This exercise concerns the DUF551 domain-containing protein from Morganellaceae and an antibody Fv built against it.

Target sequence: MMDRLTPLGTPIKWTNVKDGLPEIDTPVLVLSNGFQKIGFYYPENEDDKTTFINDEHLWEVLTEVTHWMYLPDYPDDMEQES

Starting design, the first parent: VH: QVQLQQSGAELVKPGASVKLSCKASGYTFTDHYIYWVKQRPGQGLEWIGEIKTQIGTTNFNEKFKSKATLTVDKSSSTAYMQLSSLTSEDSAVYYCTRIAPRDYWGQGTLVTVSA VL: DIQMTQSPASLSVSVGETVTITCRASENIGTFLAWYQQKQGKSPQLLVYAADRLYDGVPSRFSGSGSGTQYSLKINSLQSEDFGSYYCQHAYTKPWTFGGGTKLEIK

Structure prediction before any mutation:
Amino acid sequence: MMDRLTPLGTPIKWTNVKDGLPEIDTPVLVLSNGFQKIGFYYPENEDDKTTFINDEHLWEVLTEVTHWMYLPDYPDDMEQES
Amino acid sequence: QVQLQQSGAELVKPGASVKLSCKASGYTFTDHYIYWVKQRPGQGLEWIGEIKTQIGTTNFNEKFKSKATLTVDKSSSTAYMQLSSLTSEDSAVYYCTRIAPRDYWGQGTLVTVSA
Amino acid sequence: DIQMTQSPASLSVSVGETVTITCRASENIGTFLAWYQQKQGKSPQLLVYAADRLYDGVPSRFSGSGSGTQYSLKINSLQSEDFGSYYCQHAYTKPWTFGGGTKLEIK
């Protein structure tokens, strides 16, 4: 697998759910059944490392999540668009 | 502890506008959507629309698109809904809510439109 | 718009009984359905999401079931604190719509 780099050469890197999990209230990018989605870690029990809930489609349960990463911050130079 | 604190009841005349507020605390406001819901006795519950708080983009139930305007003030963690051209049909309790990942509702704001 | 037809509109039952409330969607909504409880003078509270998943802290006497167009909320061994109104809501496509509600009264 090839790491995708930022313009400054820093690797963009997924975290395997077996190696760590995000905080529950933090939206993250996930890999769910081969698709990239934005979701929240939402375990059904203390041993569940792979259940998330979709932030973008209410009540879609994202199962079989294998990897996640933090979303980048929004750019500092954003202007209010309306 | 997550809390959505809504502004107080409004008694307004037909044709006026009103601006309702929803102050969030206990979580990172810009990480979540805020949704707005209308409840009338006998008419049930209606989804009005949503706002993505970080960037201010909105999505509306078409029924409310000309009635409601949604905004946020990120510095005060407050969402707003303005209702325009009020009629008796706008008399209701209005809720703000954060649904994902965990469900939190404001206490509701009663709006009464009376001649 | 997808219509949600909820029945019954009201029920009067005794503590300890089992209650079933139904919702019918006007088209297939998959598992994108939630159930809410609303006690008098309070905001709605989520009970069930994704048709059959119990929300955190909700007693196990509540359960959801169904798929496609037909959905049920079941309350086993009804308790006195369960009286109030119940609503289904779909979130399949926008606009999200609610059922008309069921008022549950305890005898």
């Amino acid at each position: 697998m090839m790491d995708r780099l930022t313009p400054l050469g820093t690797p963009i890197k997924w975290t395997n759910v077996k190696d760590g999990l995000p905080e529950i209230d933090t939206p993250v990018l996930v890999l769910s059944n081969g698709f990239q989605k934005i979701g929240f870690y939402y375990p059904e029990n203390e041993d569940d490392k792979t259940t998330f809930i979709n932030d973008e489609h209410l009540w879609e349960v994202l199962t079989e999540v294998t990897h996640w990463m933090y979303l980048p911050d929004y750019p500092d130079d954003m202007e209010q668009e309306s | 502890q997550v809390q959505l604190q809504q502004s107080g009841a409004e008694l307004v005349k037909p044709g006026a506008s009103v601006k309702l507020s929803c102050k969030a605390s206990g979580y990172t406001f810009t990480d979540h959507y805020i949704y707005w819901v209308k409840q009338r006795p006998g008419q049930g519950l209606e989804w009005i629309g949503e706002i993505k708080t970080q960037i201010g983009t909105t999505n509306f139930n078409e029924k409310f698109k000309s009635k409601a305007t949604l905004t946020v003030d990120k510095s005060s963690s407050t969402a707003y809904m303005q209702l325009s051209s009020l009629t008796s049909e706008d008399s209701a309790v209005y809720y703000c809510t954060r649904i994902a990942p965990r469900d939190y509702w404001g206490q509701g704001t009663l709006v009464t439109v009376s001649a | 718009d997808i219509q949600m037809t909820q029945s019954p509109a009201s029920l009067s039952v005794s503590v300890g009984e089992t209650v079933t409330i139904t919702c019918r969607a006007s088209e297939n909504i998959g598992t994108f359905l939630a159930w809410y409880q609303q006690k008098q003078g309070k905001s709605p509270q989520l009970l069930v999401y994704a048709a059959d998943r119990l929300y955190d802290g909700v007693p196990s006497r509540f359960s959801g079931s169904g798929s496609g167009t037909q959905y049920s909320l079941k309350i086993n061994s009804l308790q006195s604190e369960d009286f109030g109104s119940y609503y289904c809501q779909h979130a399949y496509t926008k606009p999200w719509t609610f059922g008309g509600g069921t008022k549950l009264e305890i005898k």

Every structure and every binding outcome described here was computed by a prediction model, not measured in a laboratory.

## Light-chain position 49

Counting straight along each chain as shown, light-chain Tyr49 is a framework residue just before CDR-L2. The candidate carries one edit, tyrosine 49 to isoleucine. Does losing the aromatic ring help or hurt?

It is expected to help, and the candidate becomes the parent. Tyr49 packs against the target's Tyr42, Ile53 and Trp59; Ile49 keeps Tyr42 and Trp59 but gives up Ile53. Elsewhere, heavy-chain Tyr33 now touches target Asp55, and the backbone of light-chain Ala91 bonds to target His57. A plausible reading is that a smaller, purely greasy side chain suits this aromatic patch.

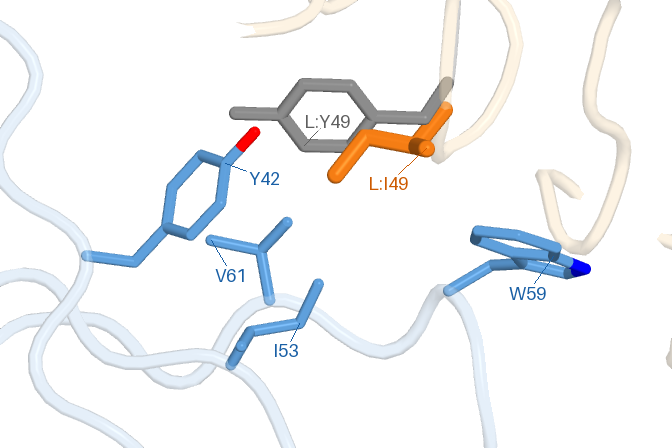
Light-chain tyrosine 49 to isoleucine, with the old side chain gray, the new one orange, and target Tyr42, Ile53, Trp59 and Val61 blue. Only one of the repeated predictions is pictured each time, with dashes for its possible hydrogen bonds; some don't hold up in repeat predictions, and the text doesn't count them.

## Heavy-chain 33 with light-chain 91

Two edits arrive together: heavy-chain tyrosine 33 to phenylalanine in CDR-H1, and light-chain alanine 91 to proline in CDR-L3. What should the pair do?

It is expected to hurt badly, so the parent stays. Phe33 loses the contact with target Asp55. Pro91 still lies against target Trp59 and adds Leu58, but the backbone hydrogen bonds from positions 91 and 92 to target His57 both vanish. Proline's stiff backbone may be responsible for that, though the two edits cannot be separated.

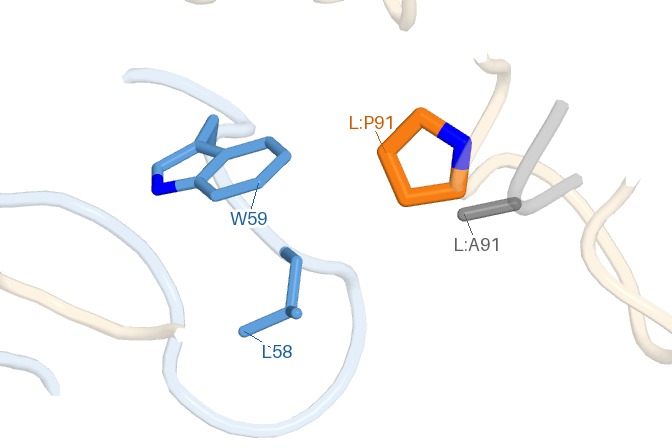
Light-chain alanine 91 to proline, shown with target Leu58 and Trp59.

## Light-chain 32, 50 and 53

This candidate makes three light-chain edits: phenylalanine 32 to isoleucine in CDR-L1, then alanine 50 to isoleucine and arginine 53 to valine in CDR-L2. Is more aliphatic surface an advantage?

The trio is expected to hurt by a wide margin, and none of it is kept. Ile32 trades target Trp59 for Leu58, while Ile50 gains Trp59. Val53 is left with no lasting contact, where Arg53 had a salt bridge to target Glu44 and packing on Val61. An uncharged valine cannot replace that bridge, a likely part of the cost. Heavy-chain His32 also loses its hold on target Asp25.

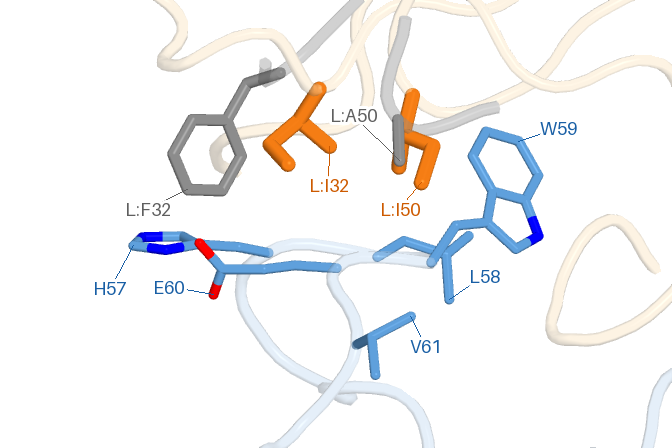
Light-chain phenylalanine 32 to isoleucine and alanine 50 to isoleucine, near target His57, Leu58, Trp59, Glu60 and Val61.

## Asparagine at light-chain 53

Now position 53 is edited alone, arginine 53 to asparagine. Can a polar but neutral side chain do the job?

On its own this edit is expected to hurt, and the parent keeps its arginine. Asn53 still packs on target Val61, but the salt bridge to target Glu44 is gone, presumably because asparagine carries no charge. Heavy-chain Pro101 also drops its contact with target Asp25.

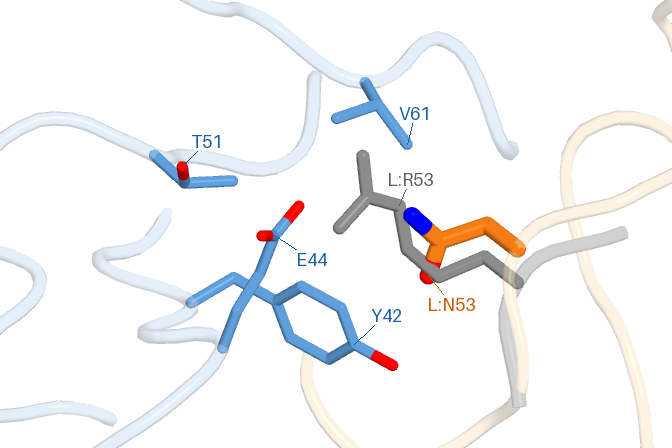
Light-chain arginine 53 to asparagine, with target Tyr42, Glu44, Thr51 and Val61.

## Lysine at light-chain 53

The same position is tried again, with arginine 53 to lysine. What changes if the positive charge remains?

Almost nothing: the candidate is expected to bind about as well as the parent, which is retained. Lys53 makes the same salt bridge to target Glu44 and the same packing on Val61, which suggests that charge matters more here than arginine's particular shape. Heavy-chain Tyr33 loses its touch on target Asp55 without visible penalty, so that contact alone is a poor guide to outcome.

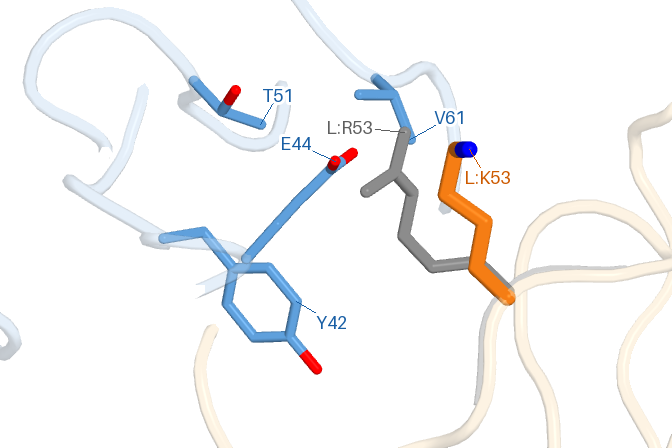
Light-chain arginine 53 to lysine, with target Tyr42, Glu44, Thr51 and Val61.

## Heavy-chain 33 and 102 with light-chain 50

The edits are heavy-chain tyrosine 33 to aspartate in CDR-H1, heavy-chain arginine 102 to threonine in CDR-H3, and light-chain alanine 50 to tyrosine in CDR-L2. How does the mixture fare?

Expect it to hurt severely; the parent is unchanged. Tyr50 does gain packing on target Glu60 and Val61. Against that, Thr102 loses arginine's packing on target Ile24 and Tyr42, and Asp33 makes no steady contact. A negative charge facing the target's acidic Asp55 is probably unwelcome, but the blame cannot be divided among the three.

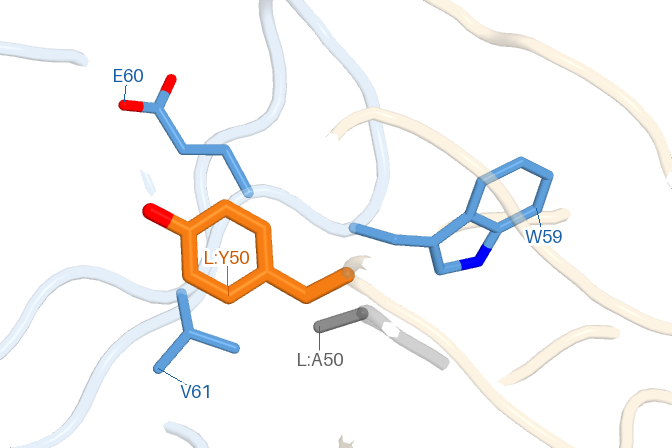
Light-chain alanine 50 to tyrosine, beside target Trp59, Glu60 and Val61.

## Light-chain 32, 50 and 56

Three light-chain edits come next: phenylalanine 32 to tyrosine, alanine 50 to tyrosine, and aspartate 56 to glutamate, the last two in CDR-L2. Do extra hydroxyl groups pay off?

They are expected to hurt, and heavily, so the parent carries on. This is surprising at first, since Tyr32 gains a hydrogen bond to target Glu60 and Tyr50 packs on the same residue. Yet position 32 gives up target Trp59, and polar hydroxyls may be a poor exchange for that greasy contact. Glu56, like Asp56, only grazes target Tyr42. The contacts do not fully account for so large a drop.

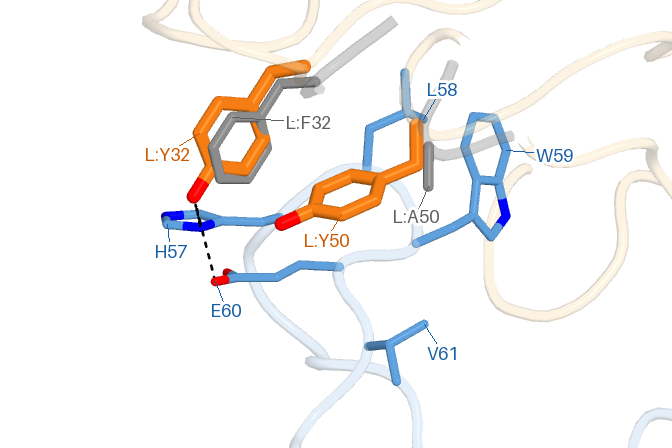
Light-chain phenylalanine 32 to tyrosine and alanine 50 to tyrosine, near target His57, Leu58, Trp59, Glu60 and Val61.

## Light-chain 55, 56 and 91

Here the light-chain edits are tyrosine 55 to histidine, aspartate 56 to tryptophan, and alanine 91 to lysine. Does the larger reach help?

The set is expected to hurt strongly, and the parent remains. Trp56 finds new partners, packing on target Pro43 and bonding to the backbone of Glu44, while His55 is as marginal as Tyr55 was. Lys91 still touches target Trp59 but loses the backbone bond to His57. A long side chain in place of a tiny one may disturb this spot, though the other edits could contribute.

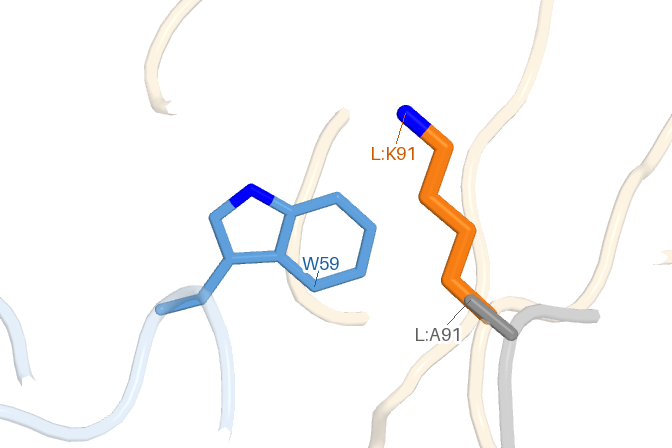
Light-chain alanine 91 to lysine, with the old binder laid onto the new pose and target Trp59 drawn.

## Valine at heavy-chain 101

Heavy-chain Pro101 sits in CDR-H3. The single edit is proline 101 to valine. Is one small greasy residue as good as another?

No: the edit is expected to hurt, and proline stays in the parent. Val101 keeps target Phe40 and picks up Ile24 and Tyr42, but loses Asp25. Since contacts are gained as well as lost, they do not settle the matter; losing proline's rigidity in the loop is one possible cause.

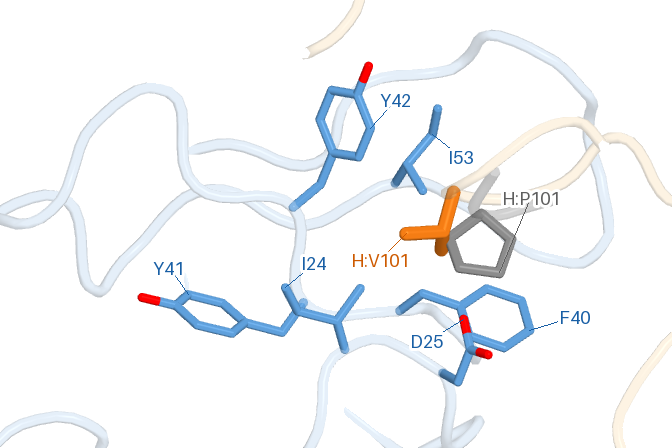
Heavy-chain proline 101 to valine, with target Ile24, Asp25, Phe40, Tyr41, Tyr42 and Ile53.

## Heavy-chain 54 and 100 with light-chain 49

This candidate combines heavy-chain glutamine 54 to arginine in CDR-H2, heavy-chain alanine 100 to valine in CDR-H3, and light-chain isoleucine 49 back to tyrosine. What is the net effect?

A large loss is expected, and no edit is carried forward. Arg54 gains a hydrogen bond to target Tyr74 and packing on Met78, and Val100 stays on Phe40. Tyr49 touches the same target residues as Ile49, Tyr42 and Trp59. Restoring its bulkier, polar ring may contribute, in line with the earlier single edit, but the bundle hides each share.

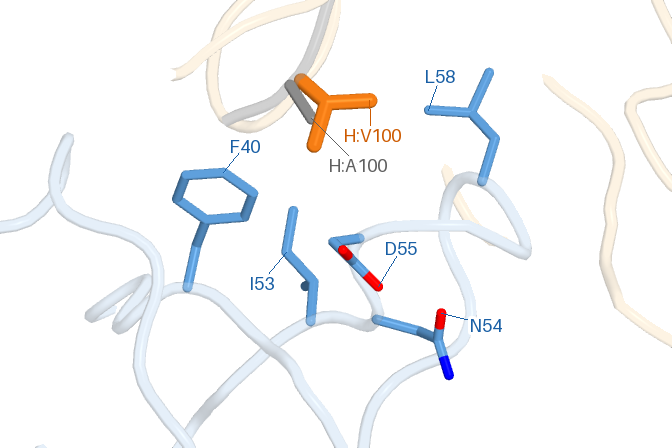
Heavy-chain alanine 100 to valine, with target Phe40, Ile53, Asn54, Asp55 and Leu58.

## Heavy-chain 33 and 55

Two heavy-chain edits are paired: tyrosine 33 to valine in CDR-H1 and isoleucine 55 to leucine in CDR-H2. Which way does the balance tip?

The pair is expected to hurt, and the parent holds its place. Leu55 reproduces isoleucine's packing on target Tyr74 and Met78. Val33 makes no steady contact, perhaps because it is too short to replace tyrosine. Light-chain residues 91 and 92 also lose their backbone bonds to target His57.

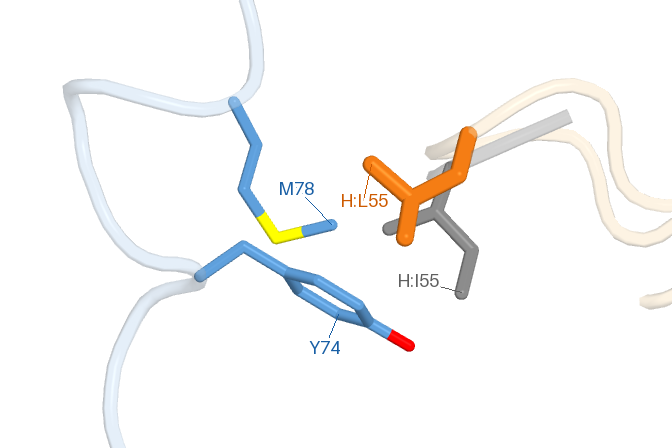
Heavy-chain isoleucine 55 to leucine, with target Tyr74 and Met78.

## Tyrosine at light-chain 91

Position 91 is now edited alone, alanine 91 to tyrosine. Can a big aromatic side chain exploit target Trp59?

It is expected to hurt a great deal, and alanine is kept. Tyr91 does pack on target Trp59 and Leu58, and heavy-chain Arg102 even gains a salt bridge to Asp25. But the backbone bond to target His57 goes, as do the contacts of heavy-chain Ile99 with Leu58 and Ala100 with Phe40. The likeliest reason is size: tyrosine seems too bulky here.

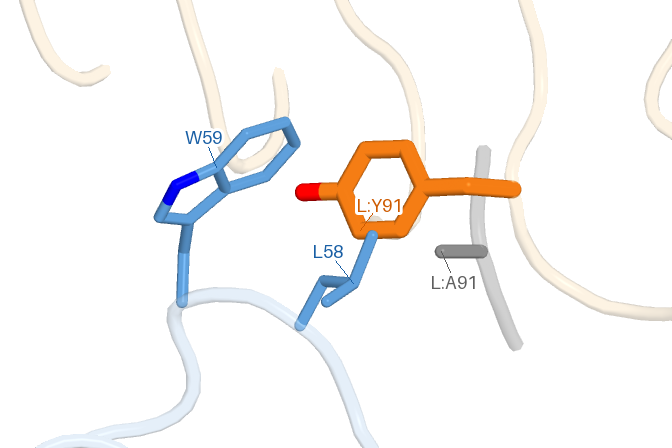
Light-chain alanine 91 to tyrosine, with target Leu58 and Trp59.

## Heavy-chain 98 with light-chain 55

The edits are heavy-chain arginine 98 to threonine in CDR-H3 and light-chain tyrosine 55 to methionine in CDR-L2. How much rides on them?

A great deal, it seems: together they are expected to hurt sharply, and the parent is kept. Arg98 forms a salt bridge with target Asp25, which neutral Thr98 cannot form. Met55 merely brushes target Tyr42, as tyrosine did. The lost charge pair is the more likely culprit, though this pairing does not prove it.

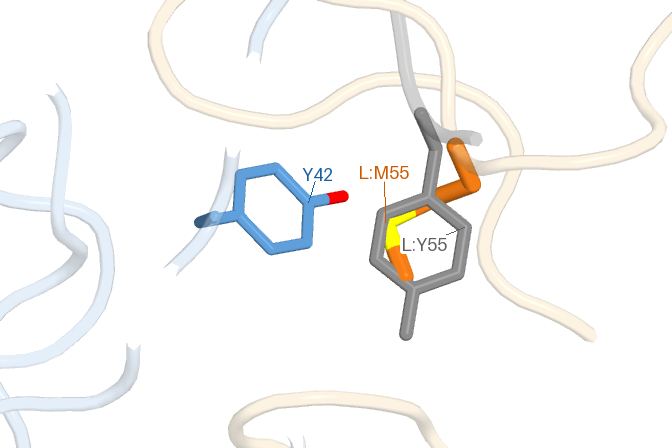
Light-chain tyrosine 55 to methionine, with target Tyr42.

## Heavy-chain 101 with light-chain 56

Heavy-chain proline 101 to isoleucine is joined by light-chain aspartate 56 to methionine. Does a larger aliphatic group do better in CDR-H3?

The pair is expected to hurt substantially, leaving the parent as it was. Ile101 reaches target Tyr42 and Ile53 and keeps Phe40, but loses Asp25, just as valine did. Neighboring Ile99 and Ala100 let go of target Leu58 and Phe40, so the added bulk may unsettle the loop. Met56 makes only marginal contacts.

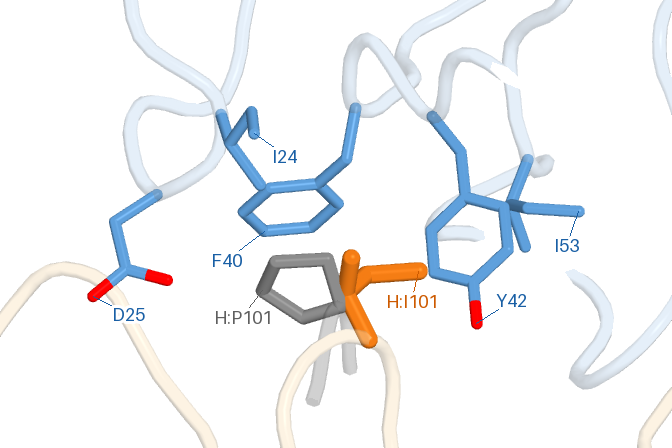
Heavy-chain proline 101 to isoleucine, with target Ile24, Asp25, Phe40, Tyr42 and Ile53.

## Heavy-chain 100 with light-chain 96

One edit is heavy-chain alanine 100 to asparagine in CDR-H3; the other is light-chain tryptophan 96 to leucine in CDR-L3. Is this a fair exchange?

Better than fair: the pair is expected to help, and both edits enter the parent. Asn100 keeps target Phe40 and adds a hydrogen bond to the backbone of Asn54, something alanine's side chain cannot do. Leu96 barely meets target Leu58, where tryptophan packed on it, but light-chain Ala91 now covers that residue. Credit belongs to the pair.

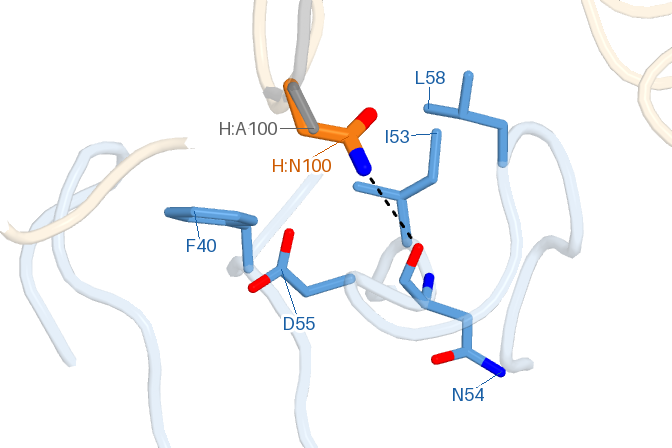
Heavy-chain alanine 100 to asparagine, with target Phe40, Ile53, Asn54, Asp55 and Leu58.

## Heavy-chain 100 with light-chain 55 and 92

The new Asn100 is edited again, asparagine 100 to leucine, alongside light-chain tyrosine 55 to lysine and tyrosine 92 to serine. Is the fresh hydrogen bond worth more than grease?

Apparently not, since the trio is expected to help and becomes the parent. Leu100 loses the bond to target Asn54 but packs on Phe40, Ile53, Asp55, Leu58 and Trp59, a mostly greasy surface that suits leucine. Heavy-chain Tyr33 and Lys52 both engage target Glu56, the latter through a salt bridge. Ser92 keeps the backbone bond to target His57, and Lys55 has no steady contact. No single edit is isolated.

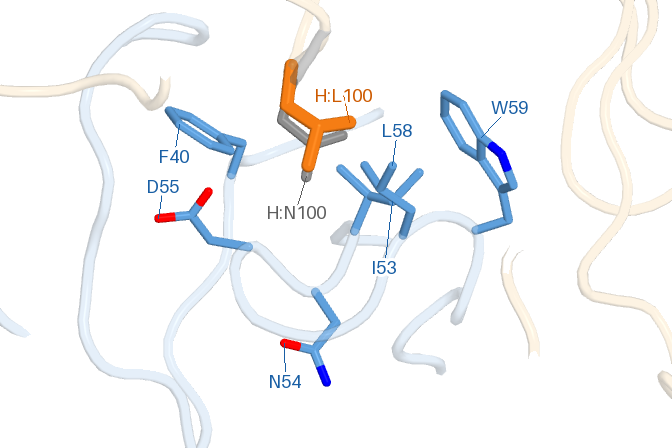
Heavy-chain asparagine 100 to leucine, with target Phe40, Ile53, Asn54, Asp55, Leu58 and Trp59.

## Heavy-chain 101 with light-chain 32

Heavy-chain proline 101 to leucine comes with light-chain phenylalanine 32 to arginine. Can the parent absorb both?

The two are expected to hurt greatly, and neither is adopted. Leu101 moves to target Tyr42 and Ile53, leaving Ile24, Asp25 and Phe40. Arg32 hardly touches Glu60 and abandons His57 and Trp59, perhaps because a charged chain is a poor substitute for an aromatic ring. The heavy-chain contacts with target Glu56 disappear too.

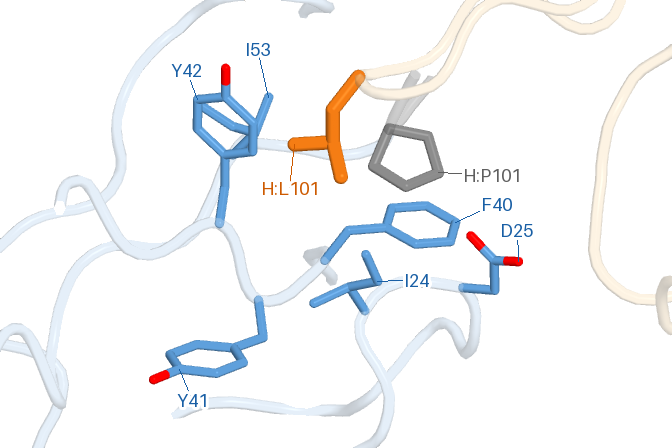
Heavy-chain proline 101 to leucine, with target Ile24, Asp25, Phe40, Tyr41, Tyr42 and Ile53.

## The design that results

The best design is therefore the parent from the heavy-chain leucine 100 candidate. It differs from the start at heavy-chain Leu100 and light-chain Ile49, Lys55, Ser92 and Leu96, and is predicted to bind far better.

Final design: VH: QVQLQQSGAELVKPGASVKLSCKASGYTFTDHYIYWVKQRPGQGLEWIGEIKTQIGTTNFNEKFKSKATLTVDKSSSTAYMQLSSLTSEDSAVYYCTRILPRDYWGQGTLVTVSA VL: DIQMTQSPASLSVSVGETVTITCRASENIGTFLAWYQQKQGKSPQLLVIAADRLKDGVPSRFSGSGSGTQYSLKINSLQSEDFGSYYCQHASTKPLTFGGGTKLEIK

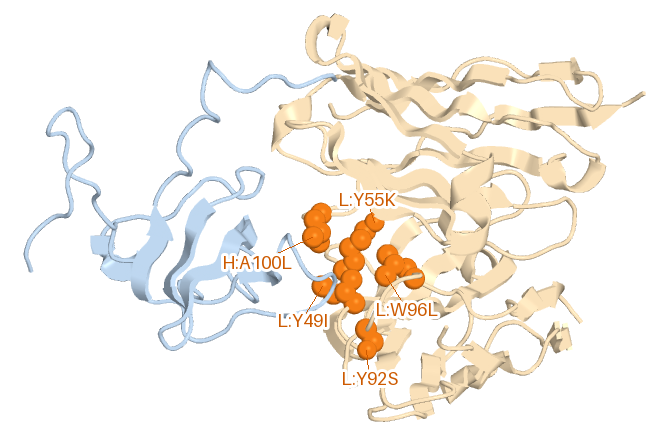
The whole final complex, target pale blue and binder pale orange, with side chains that differ from the start as orange spheres.

## What this target wants from a binder

The predictions favor a greasy center ringed by charge pairs. At the center, heavy-chain 100 does well with leucine over target Phe40, Leu58 and Trp59, although that edit came with others. Light-chain 49 favors isoleucine over tyrosine, the clearest single gain. Light-chain 32 appears to need phenylalanine: isoleucine, tyrosine and arginine all appear in losing groups.

At the rim, light-chain 53 needs a positive charge for target Glu44; lysine serves as well as arginine, and asparagine does not. Heavy-chain Arg98 probably plays the same role for Asp25, and heavy-chain Lys52 pairs with Glu56 in the final model.

Some positions want restraint. Light-chain 91 should stay small, since tyrosine alone is costly and proline and lysine fare badly in company. Heavy-chain 101 should stay proline: valine alone hurts, and isoleucine and leucine sit in losing pairs. Heavy-chain Tyr33 is best left alone, though its replacements were never tested singly. Finally, avoid judging an edit by new contacts alone, because several candidates gain them and are still expected to bind worse.